Engineer: The site on pyrroline-5-carboxylate reductase from Enterobacterales mixes exposed aromatic rings and prolines with charged side chains. How does an antibody Fv cover the greasy parts while satisfying the charges?

The target sequence is: MKRIGILGVDAVTEELIRGLFQAVPDALVFLWPGNSERAQKLAREFPCWTMDNQQSVIDEADIIIISVANDALN

The starting Fv is: VH: QVQLVQSGAEVKKPGASVKVSCKGSGYTFTLNNIHWVRQAPGQRLEWIGEIIHNINVIKYNQKFKGRVTLTVDISASTAYMELSSLRSEDTAVYYCARIPVNPAFAEEYIWGQGTLVTVSS VL: DVVMTQSPLSLPVTPGEPASISCRSSQSLRVTKGNDALNWYLQKPGQSPQLLIYGASNRFSGVPDRFSGSGSGTDFTLKISRVEAEDVGVYYCMQNLQAPFTFGQGTKVEIK

Modelled complex:
């Protein structure tokens, strides 16, 4: 069973999560930040768990994906 | 208030097919993740499968693979389970359900009332 | 497949006395720290299954506080602190961590 952590929940990581569940339907995904409308929608639709802090995601996941902030692109 | 309302009881002969409907009600209801479960007389509950409509993923219990078709009609707010090549051991009450893994959505644990399907010659 | 094993399979009780039902899984049901993918259902005679406990220990809305769930990993327990007549029926544990989702054999609770 795949345990995937996502740090940064945006449109790009949402598409990755949707594609992940198409390819690996039994995956578990751990999200931070969890308080956005996008993060809550994903947690309702998929076995995604919104976490309280970054360390909780790191502690639960075997693989971590970090989203690049828009500020880093500017 | 969200509810899952299923179609009525069916009597079928061996070799036939049955299609059970599961209508969601409630203004904001979505049929994205719908599970199907059955219970033969005197037996434990048995998971049939799950449809995740928005990514076109269907999970089947291998016991039913090849005989079960799960679909969703979003415009009618209705999920369907079709079971083909019916046998007498398929006699059971069939349920649709929402079964979230994430406890943050515990209020979305909803089961339909069940549909009795009887297969007899 | 994850095998769910309940014990006992039959549990005659006297009203007002406690009851305890064990459920074991062939694999860990842990999702996160403090969250296991284990549900308890009661099926009363002639009715659909009713959710009692989700996430191993959380009471579903409207479930009386005499019901409590505990355990983690592979070992889980449902306790009824004082059995009442309306508690008669078959209790099932179910894992919802990985497909196929699987149920225990059921524990029939009845008044002796």
């Amino acid at each position: 069973m795949k345990r995937i952590g996502i740090l940064g929940v945006d449109a790009v990581t949402e598409e990755l999560i949707r594609g992940l569940f198409q390819a690996v339907p039994d995956a578990l995904v751990f999200l931070w930040p969890g308080n956005s409308e996008r993060a809550q929608k994903l947690a309702r639709e998929f076995p995604c768990w919104t976490m309280d802090n970054q360390q909780s995601v790191i502690d639960e996941a075997d693989i971590i994906i970090i989203s690049v902030a828009n500020d880093a692109l500017n | 208030q969200v509810q899952l309302v299923q179609s009525g009881a069916e009597v079928k002969k061996p070799g036939a097919s049955v299609k059970v409907s599961c209508k969601g009600s409630g203004y904001t209801f979505t049929l994205n993740n719908i599970h199907w479960v059955r219970q033969a007389p005197g037996q434990r509950l048995e998971w049939i499968g799950e449809i995740i409509h928005n990514i076109n993923v269907i999970k089947y219990n291998q016991k039913f693979k090849g005989r079960v078709t799960l679909t969703v009609d979003i415009s009618a707010s209705t999920a369907y389970m079709e079971l083909s090549s019916l046998r007498s051991e398929d006699t059971a009450v069939y349920y649709c359900a929402r079964i979230p893994v994430n406890p943050a959505f515990a209020e979305e644990y909803i089961w339909g009332q069940g549909t009795l399907v009887t297969v007899s010659s | 497949d994850v095998v769910m094993t309940q014990s006992p399979l039959s549990l005659p009780v006297t009203p007002g006395e406690p009851a305890s039902i064990s459920c074991r899984s062939s694999q860990s049901l842990r999702v996160t720290k403090g969250n296991d993918a284990l549900n308890w259902y009661l099926q009363k005679p002639g009715q659909s299954p009713q959710l009692l406990i989700y996430g191993a220990s959380n009471r579903f809305s409207g479930v009386p506080d005499r019901f409590s769930g505990s355990g983690s990993g592979t070992d889980f327990t449902l306790k009824i602190s004082r059995v009442e007549a309306e508690d008669v029926g078959v209790y099932y544990c179910m894992q919802n961590l990985q497909a196929p989702f699987t149920f225990g054999q059921g524990t029939k609770v009845e008044i002796k």

Analyst: Every structure and binding effect here is computed from a model of the interface, not measured. Numbering is sequential along each chain. Antibody residues carry VH or VL, and unlabelled residues belong to the target. Each step is compared with the reference, the best design so far.

Engineer: What does VH L31I do? That leucine has no steady target contact.

Analyst: Predicted stability is about the same, so the reference stays. Isoleucine finds no partner either.

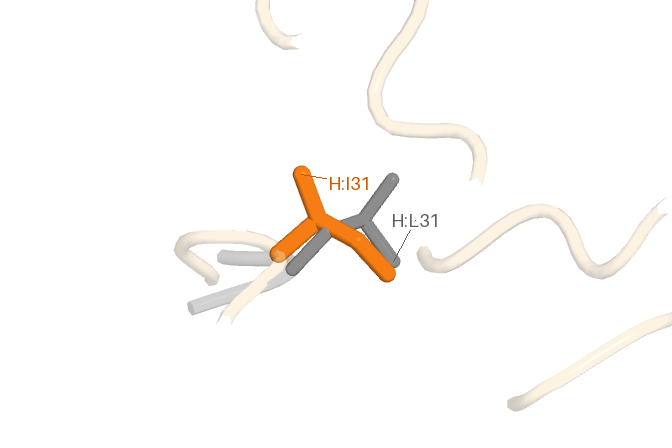
VH L31I, with the old side chain gray and the new orange; target residues, blue elsewhere, are too distant to appear. Each close-up shows one of several predicted models, with close polar atoms joined by dashes; a bond that most other predictions lack is treated as absent in the text.

Engineer: And VL T32I, where threonine lies against Phe30, Trp49, Met51 and Glu60?

Analyst: It is expected to be neutral and is not kept. Isoleucine retains all but Met51, so added hydrophobicity apparently buys little.

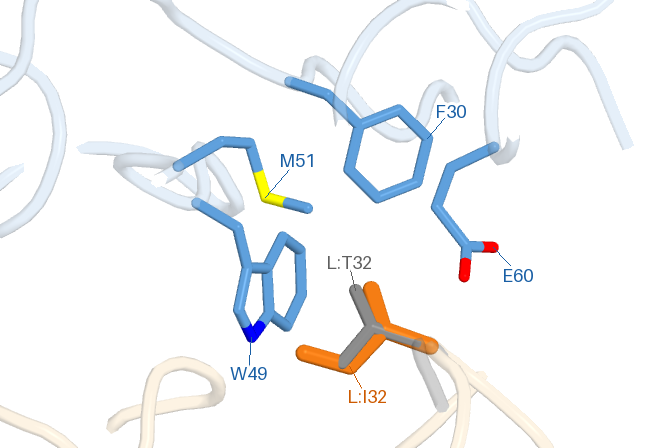
VL T32I with Phe30, Trp49, Met51 and Glu60.

Engineer: VH F105I replaces a ring resting on Ala43 and Arg44.

Analyst: The prediction hardly moves, and the reference stands. Isoleucine touches only Arg44, which may be enough nonpolar cover.

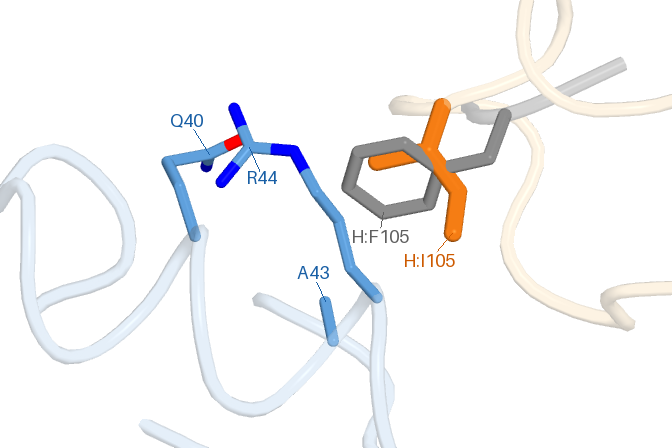
VH F105I with Gln40, Ala43 and Arg44.

Engineer: What about VH K59I+N102G? The lysine touches Pro25, hydrogen-bonds to its backbone and salt-bridges Asp26. The asparagine bonds to the Cys48 backbone and touches Trp49.

Analyst: The pair is predicted to be neutral and is set aside. Isoleucine still meets Pro25 and glycine grazes Trp49, but the polar bonds and some neighbouring packing disappear. VL Val31 gains Phe30, though the contacts do not really explain this tolerance.

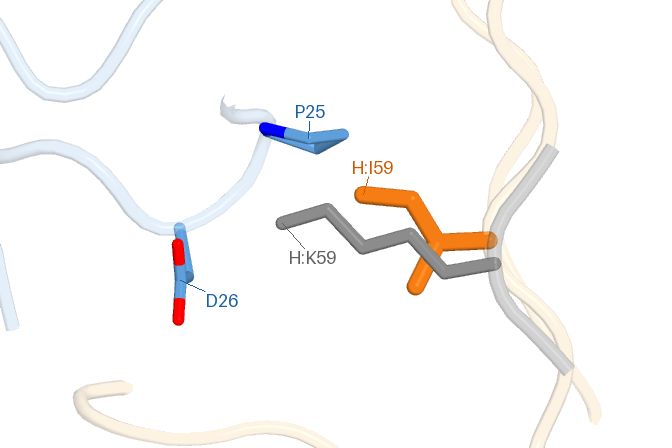
VH K59I with Pro25 and Asp26.

Engineer: And VH K59Y+N102F, starting from those same contacts?

Analyst: That is predicted to destabilize the complex. Tyrosine keeps both Pro25 interactions without the salt bridge, while phenylalanine meets Pro47 and Trp49 without the backbone bond. Since losing those bonds is tolerated in the previous step, bulk is the likelier problem.

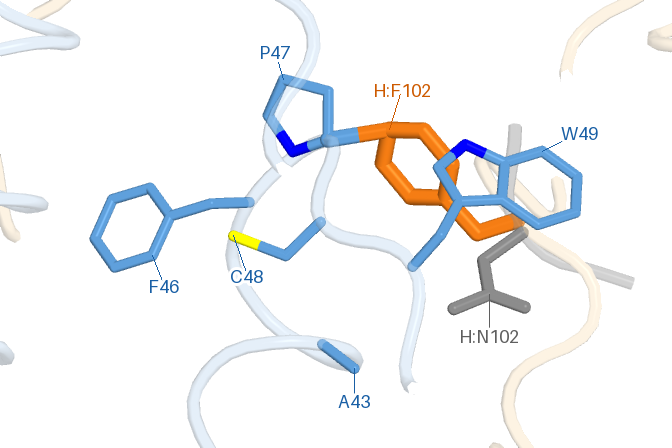
VH N102F with Pro47, Cys48 and Trp49.

Engineer: VL V31E changes a valine that touches Trp49 and bonds through its backbone to Arg3.

Analyst: It is expected to hurt badly. The model gives no reliable arrangement, so new contacts cannot be read. Stripping water from a carboxylate beside the tryptophan ring may be too costly.

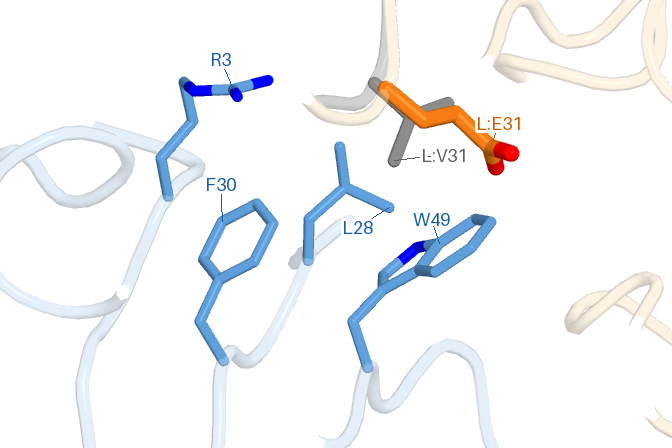
VL V31E with Arg3, Leu28, Phe30 and Trp49.

Engineer: What of VH V101P + VL L29V? The valine touches Trp49, and the leucine has no steady partner.

Analyst: They are predicted to stabilize the complex and give the new reference. Proline lies against Glu45, Phe46 and Pro47, while VL Val29 stays off the target. Proline may stiffen CDR-H3 in a fitting shape, but neither substitution is tested alone.

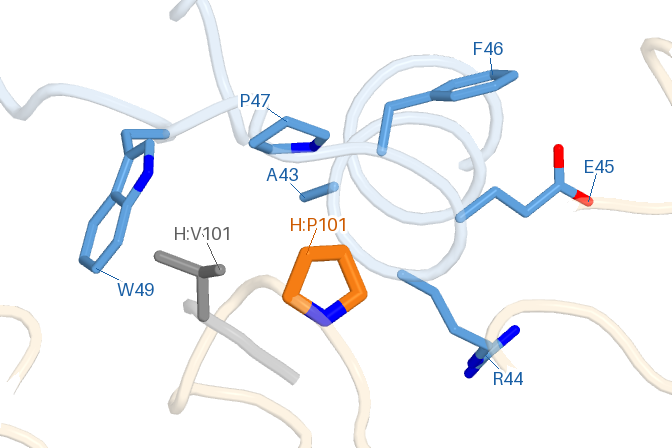
VH V101P with Glu45, Phe46, Pro47 and Trp49.

Engineer: And VH Y109H, at a tyrosine with no lasting target contact?

Analyst: This is expected to help and joins the reference. Histidine makes no steady contact either, so any effect is presumably indirect, perhaps through loop shape.

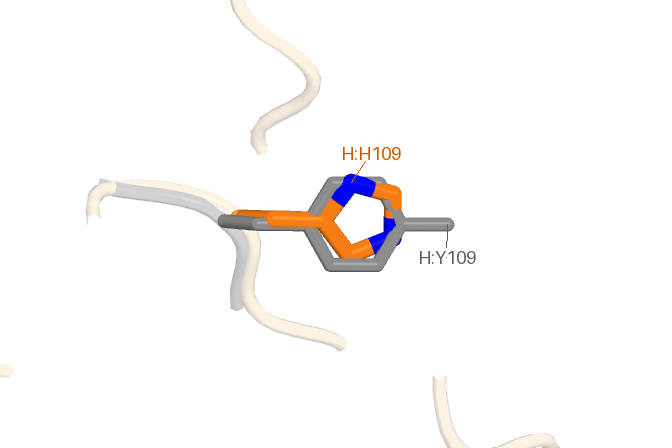
VH Y109H, with no target residue near enough to draw.

Engineer: VH I55M alters a residue nestled among Arg18, Phe21, Gln22 and Phe46, with a backbone bond to Gln22.

Analyst: The substitution is predicted to destabilize the complex. Methionine keeps the bond and both rings but stops packing against Arg18 and Gln22. Branched isoleucine probably fills this spot better than a flexible chain.

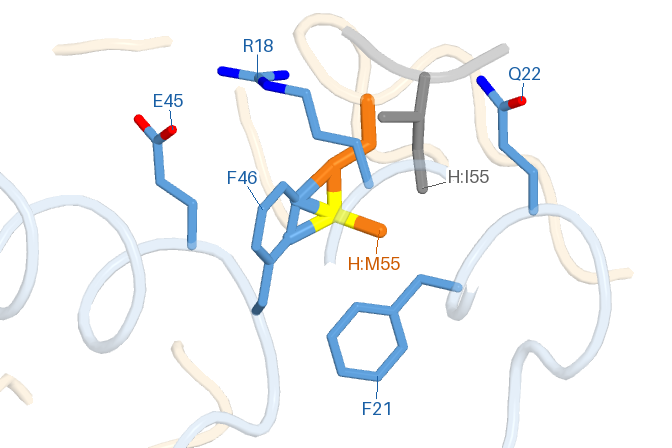
VH I55M with Arg18, Phe21, Gln22 and Phe46.

Engineer: How about VH P101K+H109Y? The proline now spans Arg44 through Pro47, and the histidine sits off the target.

Analyst: Together they are predicted to destabilize the complex greatly. Lysine reaches only Pro47 and Trp49, and tyrosine has no steady partner. Undoing the favorable histidine probably contributes, as may exchanging a rigid ring for positive charge near Arg44.

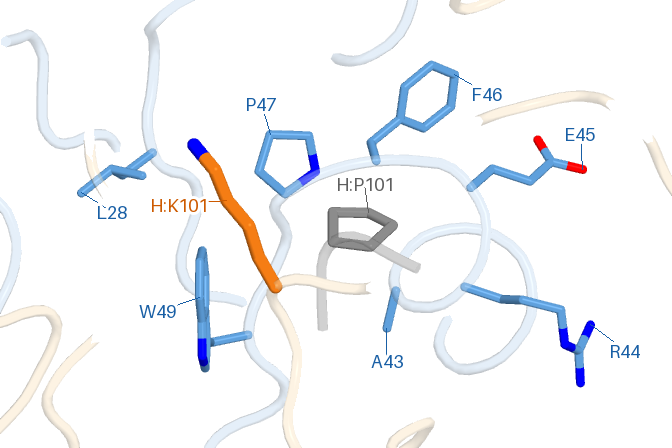
VH P101K with Arg44, Glu45, Phe46, Pro47 and Trp49.

Engineer: Consider VH F105Q + VL T32H+N35Y. The phenylalanine touches Ala43 and Arg44, the threonine Phe30, Met51 and Glu60, and the asparagine Trp49.

Analyst: The set is expected to hurt. Histidine adds Trp49 and tyrosine retains it, but glutamine loses Ala43, and VH Glu108 no longer packs against Arg44. Poorer cover there is plausible, though the blame cannot be divided.

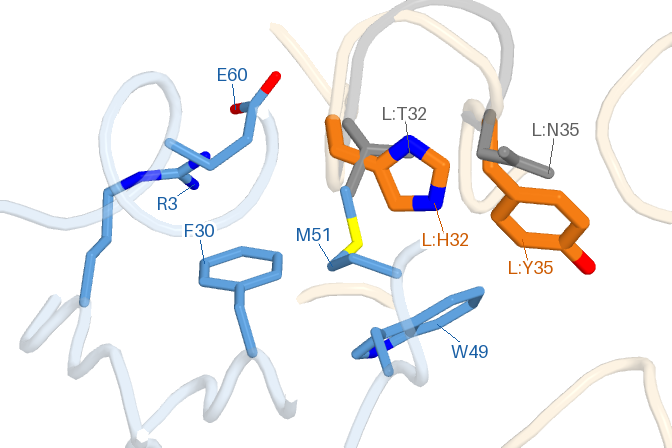
VL T32H+N35Y with Phe30, Trp49, Met51 and Glu60.

Engineer: And VH T28E+T30D+F105H? Both threonines graze Arg44, and the ring covers Ala43 and Arg44.

Analyst: They are predicted to destabilize the complex. Glutamate finds no partner, aspartate salt-bridges Arg44, and histidine keeps the packing while bonding to Gln40. However, VH Lys59 loses Asp26, and the new polar bonds may not repay the cost of shedding water.

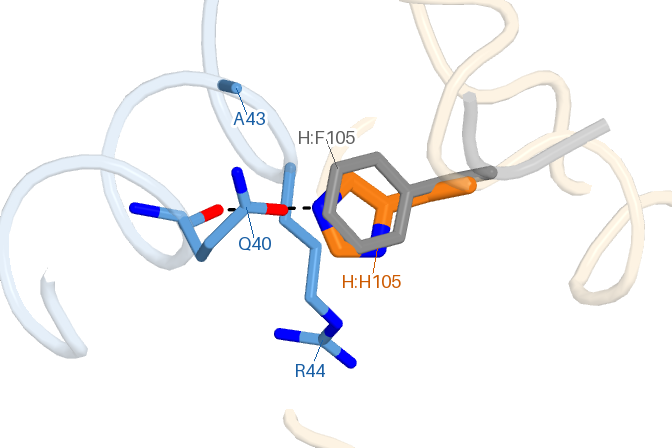
VH F105H with Gln40, Ala43 and Arg44.

Engineer: What about VH I52Y+E108D + VL A37L? The isoleucine brushes Phe46, the glutamate lies against Arg44 and salt-bridges it, and the alanine has no steady contact.

Analyst: This combination is expected to help and becomes the reference. Tyrosine covers Phe46 and Pro47, leucine reaches Trp49, and aspartate keeps the Arg44 bridge, now joined by VH Glu107. Fuller ring coverage and charge pairing probably outweigh losses such as the bond from VH Asn33 to Glu45, but no single substitution can be credited.

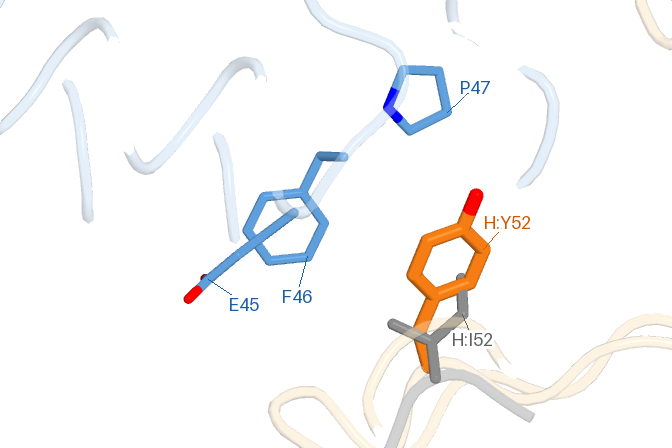
VH I52Y with Glu45, Phe46 and Pro47.

Engineer: VL Q98K changes a glutamine leaning on Met1.

Analyst: No real change is predicted, so it is not kept. Lysine also meets Met1, suggesting either long chain serves, although VH Asn54 loses its bond to Glu45.

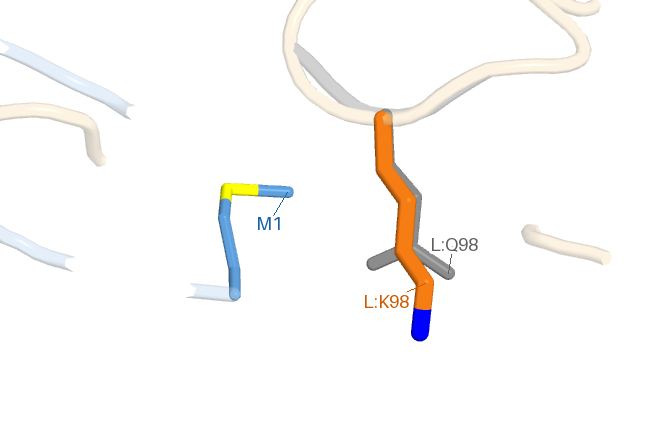
VL Q98K with Met1.

Engineer: And VH T30D alone? That threonine now lacks a steady contact.

Analyst: It is expected to be neutral, leaving the reference unchanged. Here aspartate sits near the like-charged Glu45 without bridging Arg44. VH Asn54 and VH Glu107 lose their polar links, apparently at little cost.

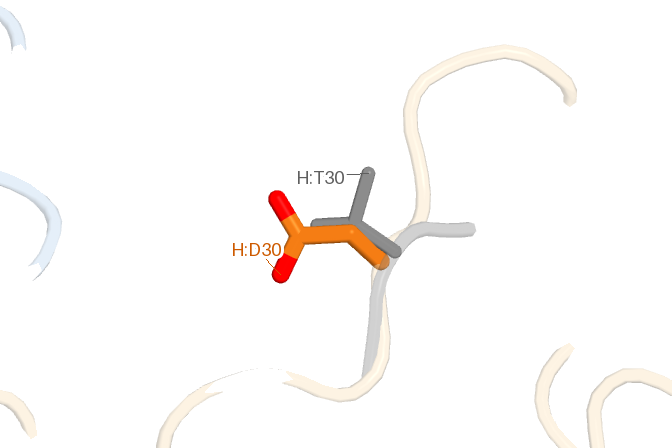
VH T30D, with no target residue close enough to show.

Engineer: VH Y52D replaces the ring over Phe46 and Pro47.

Analyst: That is expected to hurt. Aspartate only skims Glu45, and neighbouring CDR-H2 residues lose packing against Arg18 and Gln22. A short acid seems ill suited to a nonpolar patch beside another acid.

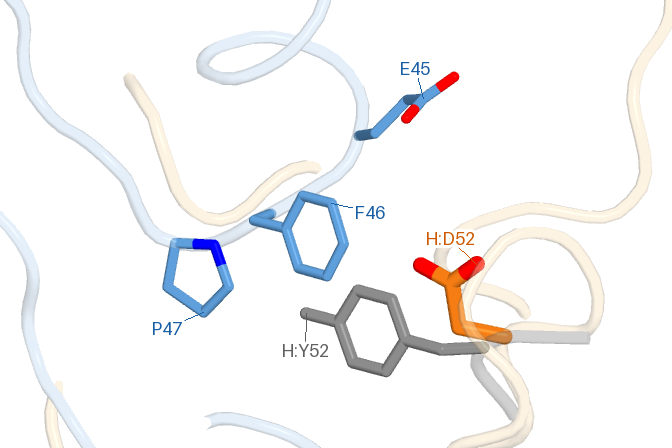
VH Y52D with Glu45, Phe46 and Pro47.

Engineer: And VH Y52D+N102L+E107Y? Besides that ring, it changes the asparagine at Cys48 and Trp49 and the glutamate bridging Arg44.

Analyst: It is predicted to destabilize the complex severely. Aspartate again skims Glu45, leucine trades the backbone bond for packing on Ala43, Pro47 and Trp49, and tyrosine offers Arg44 a hydrogen bond in place of a salt bridge. These changes probably compound the loss of the ring.

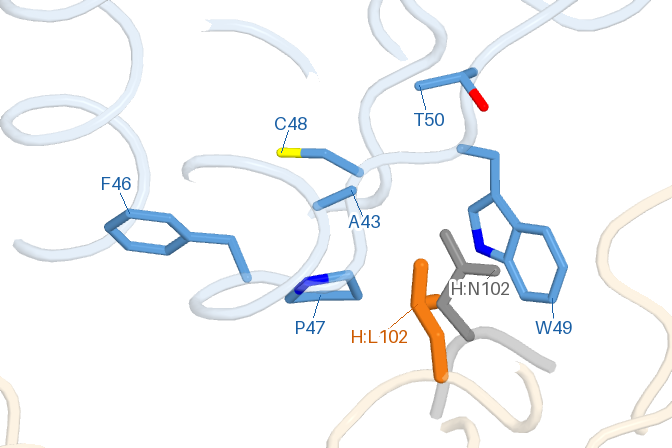
VH N102L with Ala43, Pro47, Cys48 and Trp49.

Engineer: What of VH F105N + VL V31L? The phenylalanine covers Gln40, Ala43 and Arg44. The valine touches Phe30 and Trp49 and bonds to Arg3.

Analyst: The pair is expected to hurt. Leucine preserves the valine's contacts, while asparagine keeps only Arg44. Lost nonpolar cover is the likelier cause, though it is not isolated.

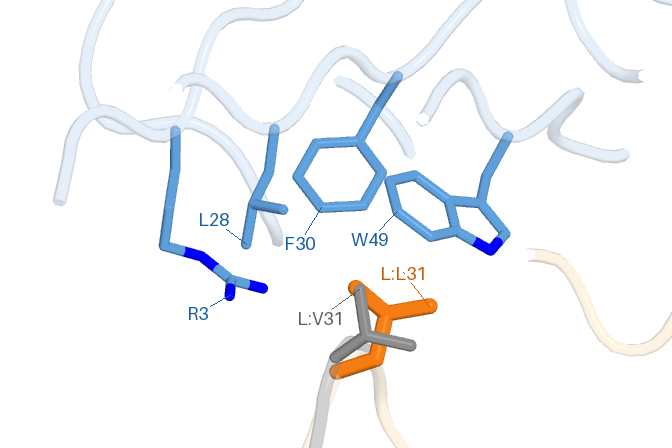
VL V31L with Arg3, Phe30 and Trp49.

Engineer: Which design comes out best?

Analyst: The one carrying VH I52Y+V101P+E108D+Y109H + VL L29V+A37L, predicted to form a far more stable complex than the start.

Its sequence is: VH: QVQLVQSGAEVKKPGASVKVSCKGSGYTFTLNNIHWVRQAPGQRLEWIGEIYHNINVIKYNQKFKGRVTLTVDISASTAYMELSSLRSEDTAVYYCARIPPNPAFAEDHIWGQGTLVTVSS VL: DVVMTQSPLSLPVTPGEPASISCRSSQSVRVTKGNDLLNWYLQKPGQSPQLLIYGASNRFSGVPDRFSGSGSGTDFTLKISRVEAEDVGVYYCMQNLQAPFTFGQGTKVEIK

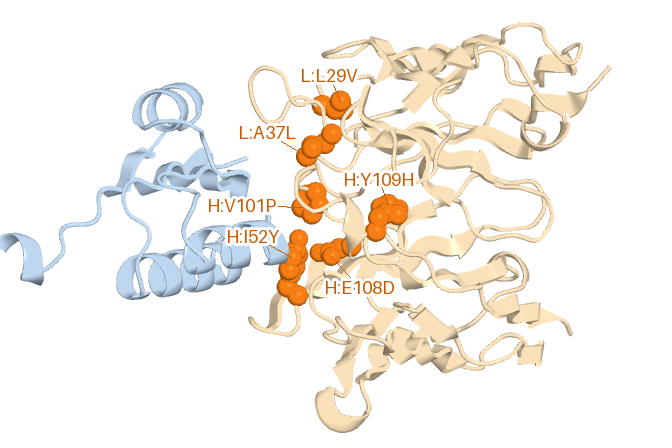
The final complex, with the target pale blue, the binder pale orange and substituted side chains as orange spheres.

Engineer: So what does this target want from a binder?

Analyst: The predictions favor nonpolar cover over Phe46, Pro47 and Trp49, supplied by VH Tyr52, VH Pro101, VL Val31 and VL Leu37, with branched VH Ile55 beside Arg18 and Gln22. Around Arg44 they favor acids at VH 107 and 108 and a hydrophobic residue at VH 105. Small VH Asn102 suits the Cys48 backbone, and VH His109 is preferred despite lacking steady contact. Several of these preferences rest on combined substitutions.

They disfavor acids at VL 31 or VH 52 and methionine at VH 55. Less certainly, they argue against lysine at VH 101, bulk at VH 102 and polar residues at VH 105.